The starting design is an antibody Fv modelled against a DUF3859 domain-containing protein from Planctomycetota. Numbering runs sequentially along each chain.

Target: MAKRKRDIRIRTYGIYTKWDSDSKNLPKVAEITTSVRAVVDVEFGFVASIRGAKNERLEYRIDHPGILDAEGNRRPPFDGVVYVKTNDWNFYLGDTIWEPIADKLGPWHMSIRLGGEVVAEKTFQLYNHESLPG

Starting design: VH: EVQLVESGGGLVQPGGSLKLSCAASGFTFSDFLMNWVRQAPGKGLEWVARILIKLYKYDTYYADSVKDRFTISRDDSKNTAYLQMNNLKTEDTAVYYCARGIFSEDDRDDYWGQGTLVTVSS VL: QTVVTQEPSLTVSPGGTVTLTCGSSTGASLDDTNVNWVQQKPGQAPRGLIGSTDIRFSGTPARFSGSLLGGKAALTLSGVQPEDEAEYYCLLGIGPFWVFGGGTKLTVL

Backbone model:
Amino acid sequence: MAKRKRDIRIRTYGIYTKWDSDSKNLPKVAEITTSVRAVVDVEFGFVASIRGAKNERLEYRIDHPGILDAEGNRRPPFDGVVYVKTNDWNFYLGDTIWEPIADKLGPWHMSIRLGGEVVAEKTFQLYNHESLPG
Amino acid sequence: EVQLVESGGGLVQPGGSLKLSCAASGFTFSDFLMNWVRQAPGKGLEWVARILIKLYKYDTYYADSVKDRFTISRDDSKNTAYLQMNNLKTEDTAVYYCARGIFSEDDRDDYWGQGTLVTVSS
Amino acid sequence: QTVVTQEPSLTVSPGGTVTLTCGSSTGASLDDTNVNWVQQKPGQAPRGLIGSTDIRFSGTPARFSGSLLGGKAALTLSGVQPEDEAEYYCLLGIGPFWVFGGGTKLTVL
Repeated sequence: MAKRKRDIRIRTYGIYTKWDSDSKNLPKVAEITTSVRAVVDVEFGFVASIRGAKNERLEYRIDHPGILDAEGNRRPPFDGVVYVKTNDWNFYLGDTIWEPIADKLGPWHMSIRLGGEVVAEKTFQLYNHESLPG
Repeated sequence: EVQLVESGGGLVQPGGSLKLSCAASGFTFSDFLMNWVRQAPGKGLEWVARILIKLYKYDTYYADSVKDRFTISRDDSKNTAYLQMNNLKTEDTAVYYCARGIFSEDDRDDYWGQGTLVTVSS
Repeated sequence: QTVVTQEPSLTVSPGGTVTLTCGSSTGASLDDTNVNWVQQKPGQAPRGLIGSTDIRFSGTPARFSGSLLGGKAALTLSGVQPEDEAEYYCLLGIGPFWVFGGGTKLTVL
């Protein structure tokens, strides 16, 4: 049984300004930070480098601060599954801010799992001027 | 080649005003947050101000020592950041640097200008 | 208001190893803080060495490494060269603000 040598790490995290989806390139980071000003259309998250895990089932999760559905009920965490494409793979996990701003303020816990194990995670604090961190 | 060039420094009396410029080239200026950092003679580095990008409506932040006296601005069409300094005091004497305030795995260049000297003296 | 604390000065022999530290005055862990290290030689503009705690800027020699040690940020120089004599600042991104440490003067003797 061959032992797989996995190496997972976060390459960049914070807010992102540019994405070229046609080239399949990673989004361009604008600031490395866990403190995110909550503005409509701001893109935030992290890019993970995933080595030695081709064809493994990657589970991702975004645990938001209390975003409501149209009926006013708390939405479940955002989640999904993808399969690792190569043995030297990069995966972007992120979200874009939309109206209303108020239910997006506070902690956003983002994580990915391989084989049931959390292999990368980051918590972002979304704020406005009245709730400046620090 | 990425460059940041400060200008507008000089000698000014206390209570006076100066406007510094930071001209950028070699990168997409509108994608980057911009900062001013100063260094008084013989002292350490002190962050002064930053201006965000258009997505953040060009919001600004200031060190307490300069708040209400200094105004940072930018003109993305001219690839230039500015620092308007009003009601200058002798303690504002420093070399003023502009700096691009981003670092990533994919953009490992942290670009500082060479600085412009502001002397506030009677 | 956060104050960033660094050793005022350190001395190391050529070829030696030295570690510079950077911590918050509150003692808070820097695990989730964007930590940068900046070098400044006499009469020169500052230059970035390390960003995001442990990632070298372009042109930073491999003898410079960044890490976290017990909730503080650390800059380690292994195989110190005479040209490494300089002042070293840590820079913390705290919310929307930048906070510099007081700087460490490294003397190579």

The heavy chain supplies most of the interface. Its Asp31, Arg50, Asp59 and Asp106 form salt bridges with target Lys28, Glu31, Arg37 and Arg11, respectively, while Leu55 and Tyr56 in CDR-H2 cover a largely nonpolar patch around target Ile15 and Val42. Light Asn34 hydrogen-bonds to the backbone of target Ile32. Every structure and effect on binding here is a computed prediction, not a measurement.

## Step 1: heavy 31 and light 95

Each step is compared with the parent, the best design so far. First come two swaps: heavy aspartate 31 to tyrosine (CDR-H1) and light glycine 95 to serine (CDR-L3). The aspartate pairs with target Lys28, and the glycine grazes target Ser35 and Pro133.

Predicted binding worsens sharply, and no reliable pose emerges. Lost charge or a crowded loop could be responsible.

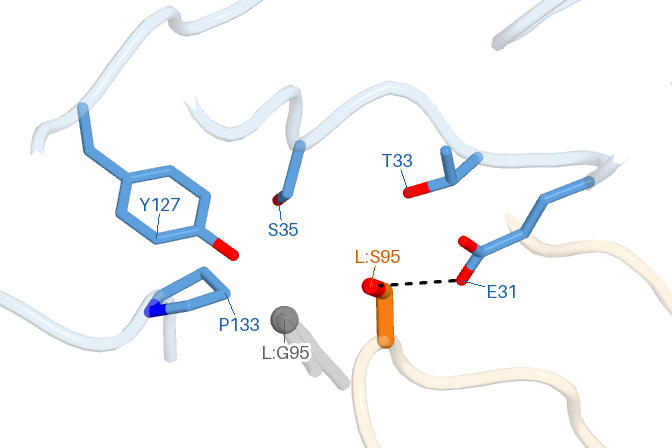
Light glycine 95 to serine near target Ser35 and Pro133, with the old residue gray, the new orange and the target blue. The close-ups each come from a single predicted structure, whose polar contacts are dashed; the text follows the consensus of the predictions, so the two can differ.

## Step 2: heavy 52

Heavy leucine 52 to tyrosine changes a CDR-H2 residue with no steady target contact.

The variant looks like a better binder than the parent in the prediction, and replaces it. Heavy Tyr52 lies against target Glu31 and hydrogen-bonds to it, probably helping because its hydroxyl offers a donor that leucine lacks.

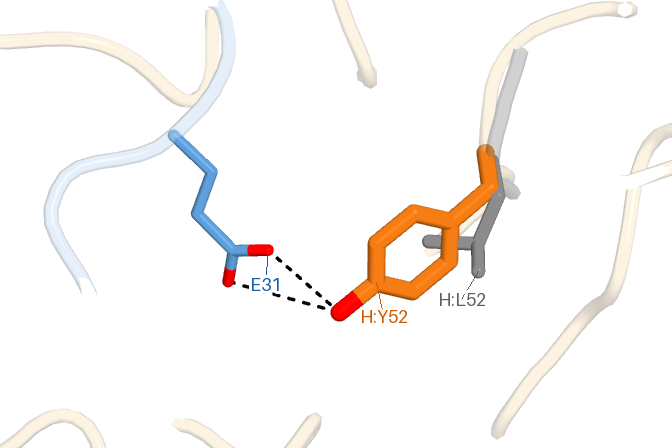
Heavy leucine 52 to tyrosine, beside target Glu31.

## Step 3: heavy 105 and 106

In CDR-H3, heavy glutamate 105 goes to serine and aspartate 106 to glutamine. These acids pair with target Arg9 and Arg11, respectively.

The expected effect is that binding gets much weaker. The variant cannot be placed with confidence, which suggests that negative charge facing these arginines matters.

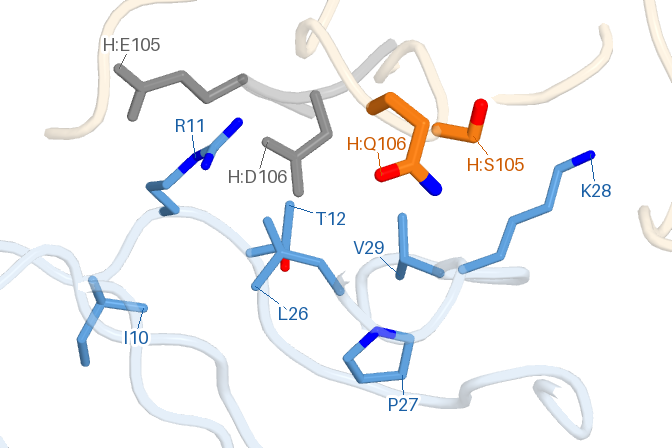
Heavy glutamate 105 to serine and aspartate 106 to glutamine, near target Arg11.

## Step 4: heavy 52 and 106

Heavy tyrosine 52 to asparagine and aspartate 106 to valine alter the partners of target Glu31 and Arg11.

After these swaps, the binder is predicted to hold on far more loosely than the parent, with no dependable pose. Asparagine may be too short to reach, and valine cannot form a salt bridge.

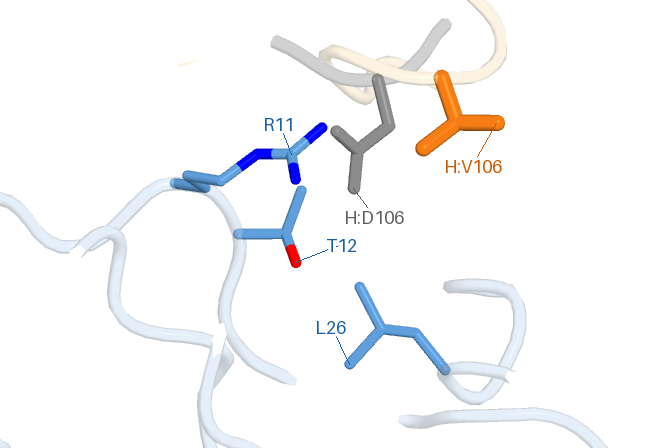
Heavy aspartate 106 to valine, near target Arg11, Thr12 and Leu26.

## Step 5: heavy 31 and 105

Heavy aspartate 31, which touches target Thr17 in this parent, goes to asparagine. Heavy glutamate 105, which meets target Arg9 and Arg11, goes to glutamine.

With both amides in place, the modelled binder falls far short of the parent, and its position is uncertain. Size hardly changes, so lost charge is the likelier cause.

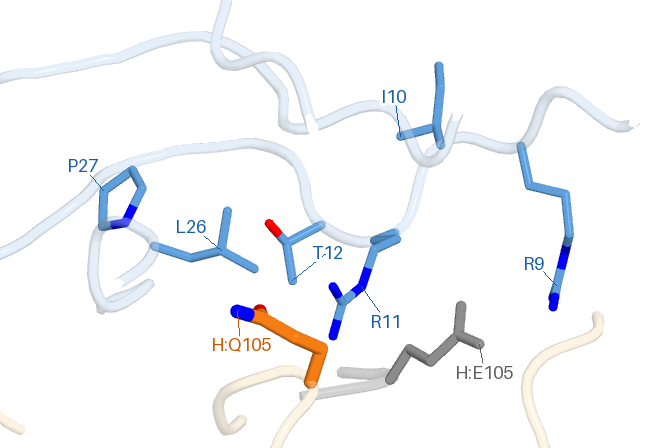
Heavy glutamate 105 to glutamine, laid onto the parent's pose near target Arg9 and Arg11.

## Step 6: heavy 56 and light 34

Heavy tyrosine 56 goes to alanine, and light asparagine 34 (CDR-L1) to phenylalanine. The tyrosine rests on target Ile15, Arg37 and Val42, while the asparagine bonds to the backbone of target Ile32.

Computed binding worsens greatly, leaving no trustworthy pose. Lost nonpolar cover, the missing hydrogen-bonding amide, or both could explain it.

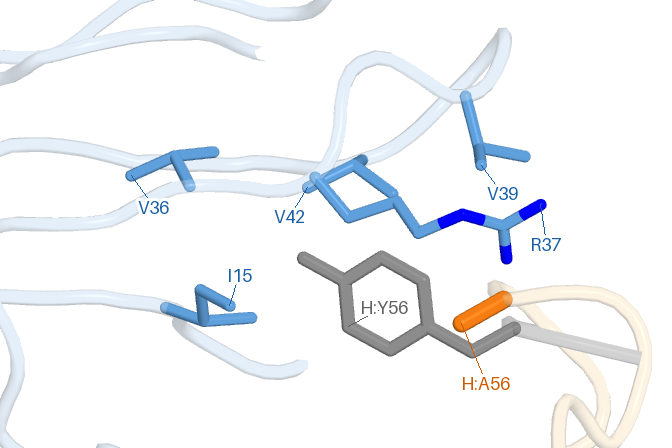
Heavy tyrosine 56 to alanine, among target Ile15, Arg37 and Val42.

## Step 7: heavy 55 and 56

Heavy leucine 55, against target Asp41 and Val42, goes to phenylalanine. Heavy tyrosine 56, on target Ile15, Arg37 and Val42, goes to leucine.

This variant is predicted to be a better binder and becomes the parent. Heavy Phe55 reaches target Thr17 and Lys18, and heavy Leu56 keeps only target Ile15. Other contacts disappear too, so the contacts do not readily explain the gain.

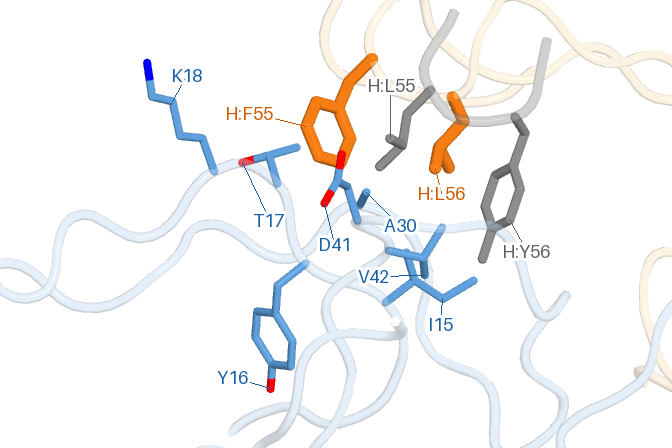
Heavy leucine 55 to phenylalanine and tyrosine 56 to leucine, near target Ile15, Thr17 and Lys18.

## Step 8: heavy 52 and 59

Heavy tyrosine 52 goes to phenylalanine and aspartate 59, also in CDR-H2, to isoleucine. Their partners are target Glu31 and Arg37.

The predicted effect is weaker binding. Heavy Phe52 only brushes target Glu31, and heavy Ile59 touches target Arg37 without pairing with its charge. Either lost polar interaction may account for the decline.

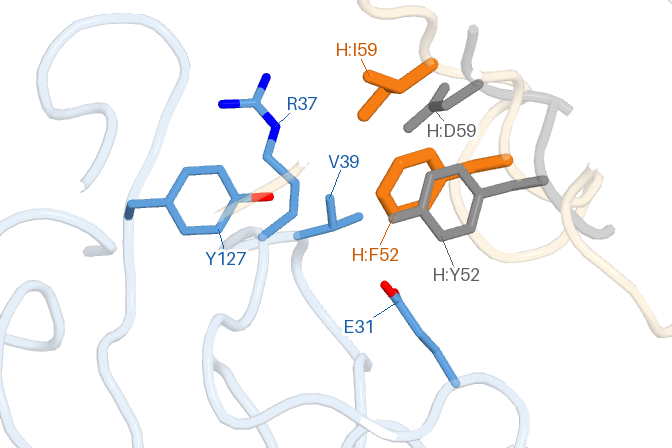
Heavy tyrosine 52 to phenylalanine and aspartate 59 to isoleucine, near target Glu31 and Arg37.

## Step 9: light 34

Light asparagine 34 to isoleucine changes only the residue bonded to the backbone of target Ile32.

After this swap, the binder is expected to grip much more loosely than the parent. Light Ile34 leans on target Tyr13 and Thr33, but that packing apparently cannot replace the hydrogen bond.

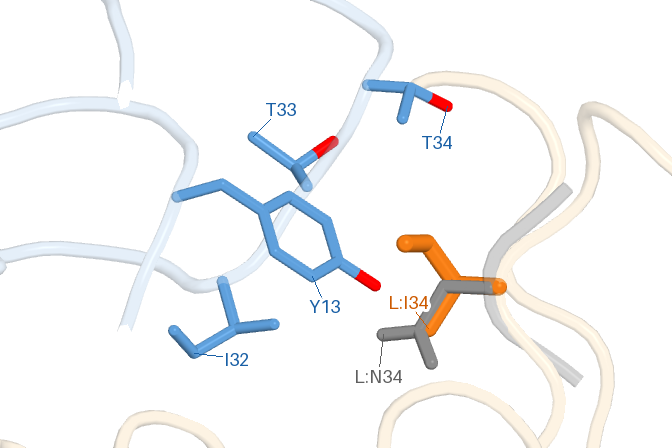
Light asparagine 34 to isoleucine, near target Tyr13, Ile32 and Thr33.

## Step 10: heavy 56

Heavy leucine 56, in contact with target Ile15, goes to glycine.

With glycine in place, the binder is predicted to underperform the parent badly, and has no convincing pose. Removing the side chain probably uncovers the nonpolar patch and may loosen the loop.

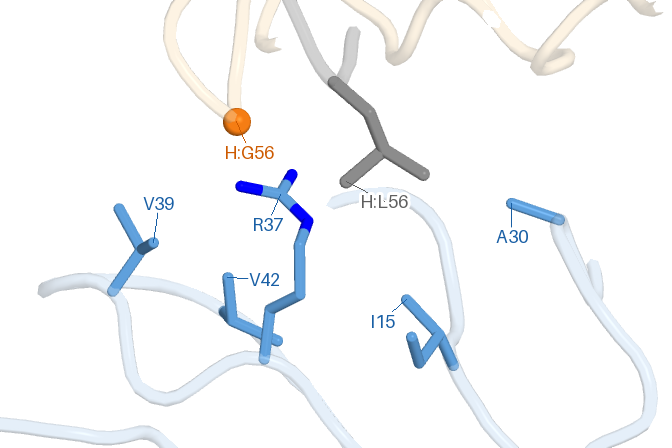
Heavy leucine 56 to glycine, near target Ile15 and Val42.

## Step 11: heavy 55 and 102

Heavy phenylalanine 55, on target Thr17 and Lys18, returns to leucine. Heavy isoleucine 102 in CDR-H3, on target Val29 and Ala30, goes to proline.

Modelled binding improves, and both swaps carry forward. Heavy Leu55 meets target Val42, heavy Leu56 adds target Arg37 and Val42, and heavy Lys57 reaches target Val39. Heavy Pro102 makes no lasting contact. CDR-H2 may sit better, or proline may stiffen CDR-H3, but the two swaps cannot be separated.

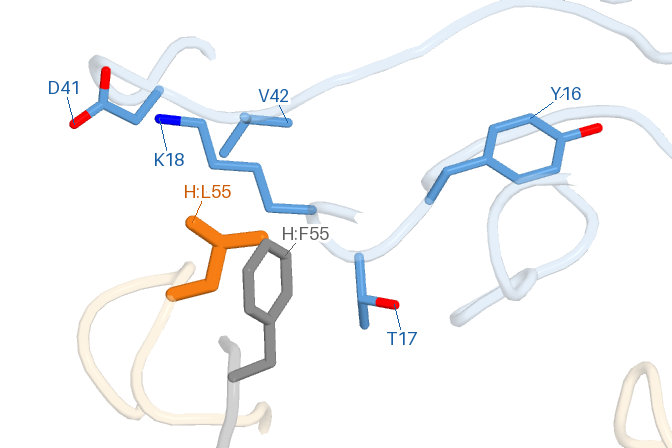
Heavy phenylalanine 55 to leucine, near target Thr17, Lys18 and Val42.

## Step 12: heavy 53 and 105

Heavy isoleucine 53 in CDR-H2, which skims target Thr17 and Ala30, goes to leucine. Heavy glutamate 105, now without a steady partner, goes to arginine.

The modelled variant looks like a worse binder than the parent. Heavy Leu53 rests on target Ala30, and heavy Arg105 just reaches target Thr12. These contacts do not explain the loss, though repulsion from nearby target Arg11 might.

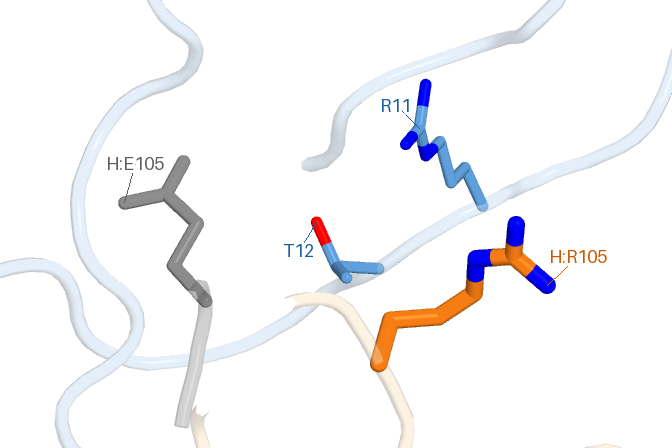
Heavy glutamate 105 to arginine near target Arg11 and Thr12, with the parent laid onto the variant's pose.

## Step 13: heavy 52 and 56

Heavy tyrosine 52 and leucine 56 both go to phenylalanine. The first bonds to target Glu31, and the second covers target Ile15, Arg37 and Val42.

The computed effect is much weaker binding. Heavy Phe56 still covers the patch, but heavy Phe52 moves to target Arg37. Despite new hydrogen bonds to target His129, the salt bridges to target Glu31 and Lys28 vanish, suggesting an unfavorable shift of the interface.

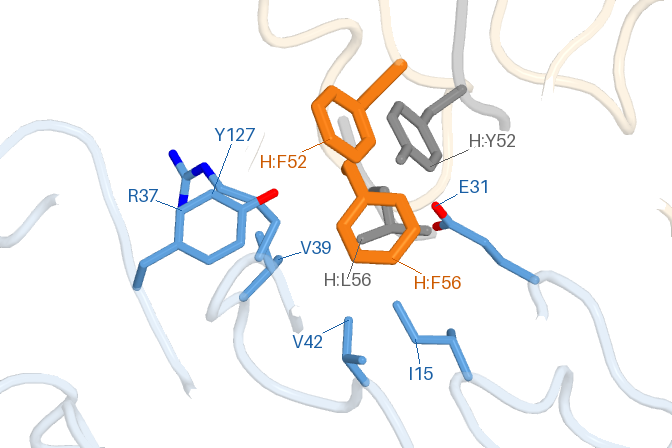
Heavy tyrosine 52 and leucine 56 to phenylalanine, near target Ile15, Glu31 and Arg37.

## Step 14: light 34 and 97

Light asparagine 34, bonded to target Ile32, goes to tryptophan. Light phenylalanine 97 in CDR-L3, against target Leu132, goes to isoleucine.

After these swaps, the predicted hold is far looser than the parent's. Light Trp34 touches target Ile32 without the hydrogen bond, light Ile97 has no stable contact, and heavy Asp31 loses its salt bridge. Any of these losses may contribute.

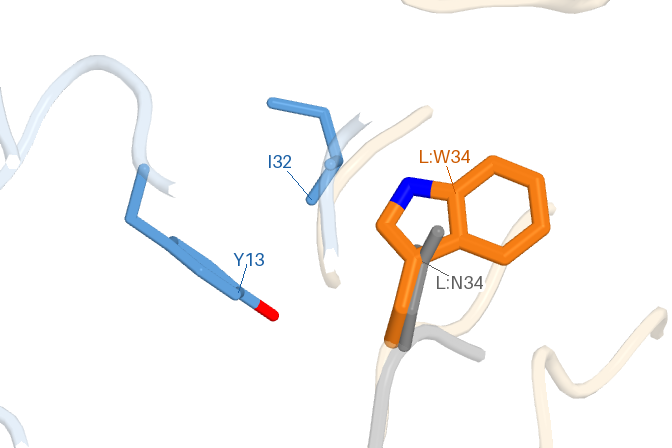
Light asparagine 34 to tryptophan, near target Tyr13 and Ile32.

## What the target wants

The best design comes from step 11 and carries three heavy swaps: leucine 52 to tyrosine, tyrosine 56 to leucine and isoleucine 102 to proline. It is predicted to bind far better than the start, with moderate confidence in the interface.

Final design: VH: EVQLVESGGGLVQPGGSLKLSCAASGFTFSDFLMNWVRQAPGKGLEWVARIYIKLLKYDTYYADSVKDRFTISRDDSKNTAYLQMNNLKTEDTAVYYCARGPFSEDDRDDYWGQGTLVTVSS VL: QTVVTQEPSLTVSPGGTVTLTCGSSTGASLDDTNVNWVQQKPGQAPRGLIGSTDIRFSGTPARFSGSLLGGKAALTLSGVQPEDEAEYYCLLGIGPFWVFGGGTKLTVL

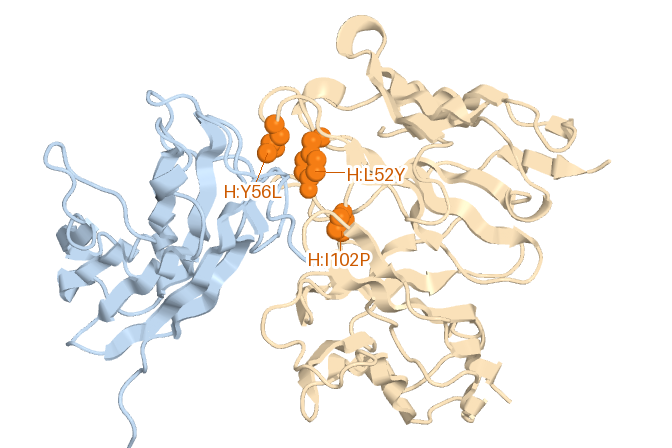
The final complex, with the target pale blue, the binder pale orange and side chains that differ from the start as orange spheres.

The predictions favor tyrosine at heavy 52 to hydrogen-bond with target Glu31, leucine at heavy 56 to cover the patch around target Ile15, and asparagine at light 34 to meet the target backbone. Single swaps support the importance of each position. Around them, the favored design keeps heavy Asp31, Arg50 and Asp59 in salt bridges, heavy Leu55 on target Val42, and the rings of heavy Tyr61 and light Pro96 and Phe97 against target Leu132.

The predictions disfavor glycine at heavy 56 and nonpolar replacements at light 34. Paired swaps argue, less firmly, against removing the heavy Tyr52 hydroxyl or stripping negative charge from the heavy loops that face the target's basic residues.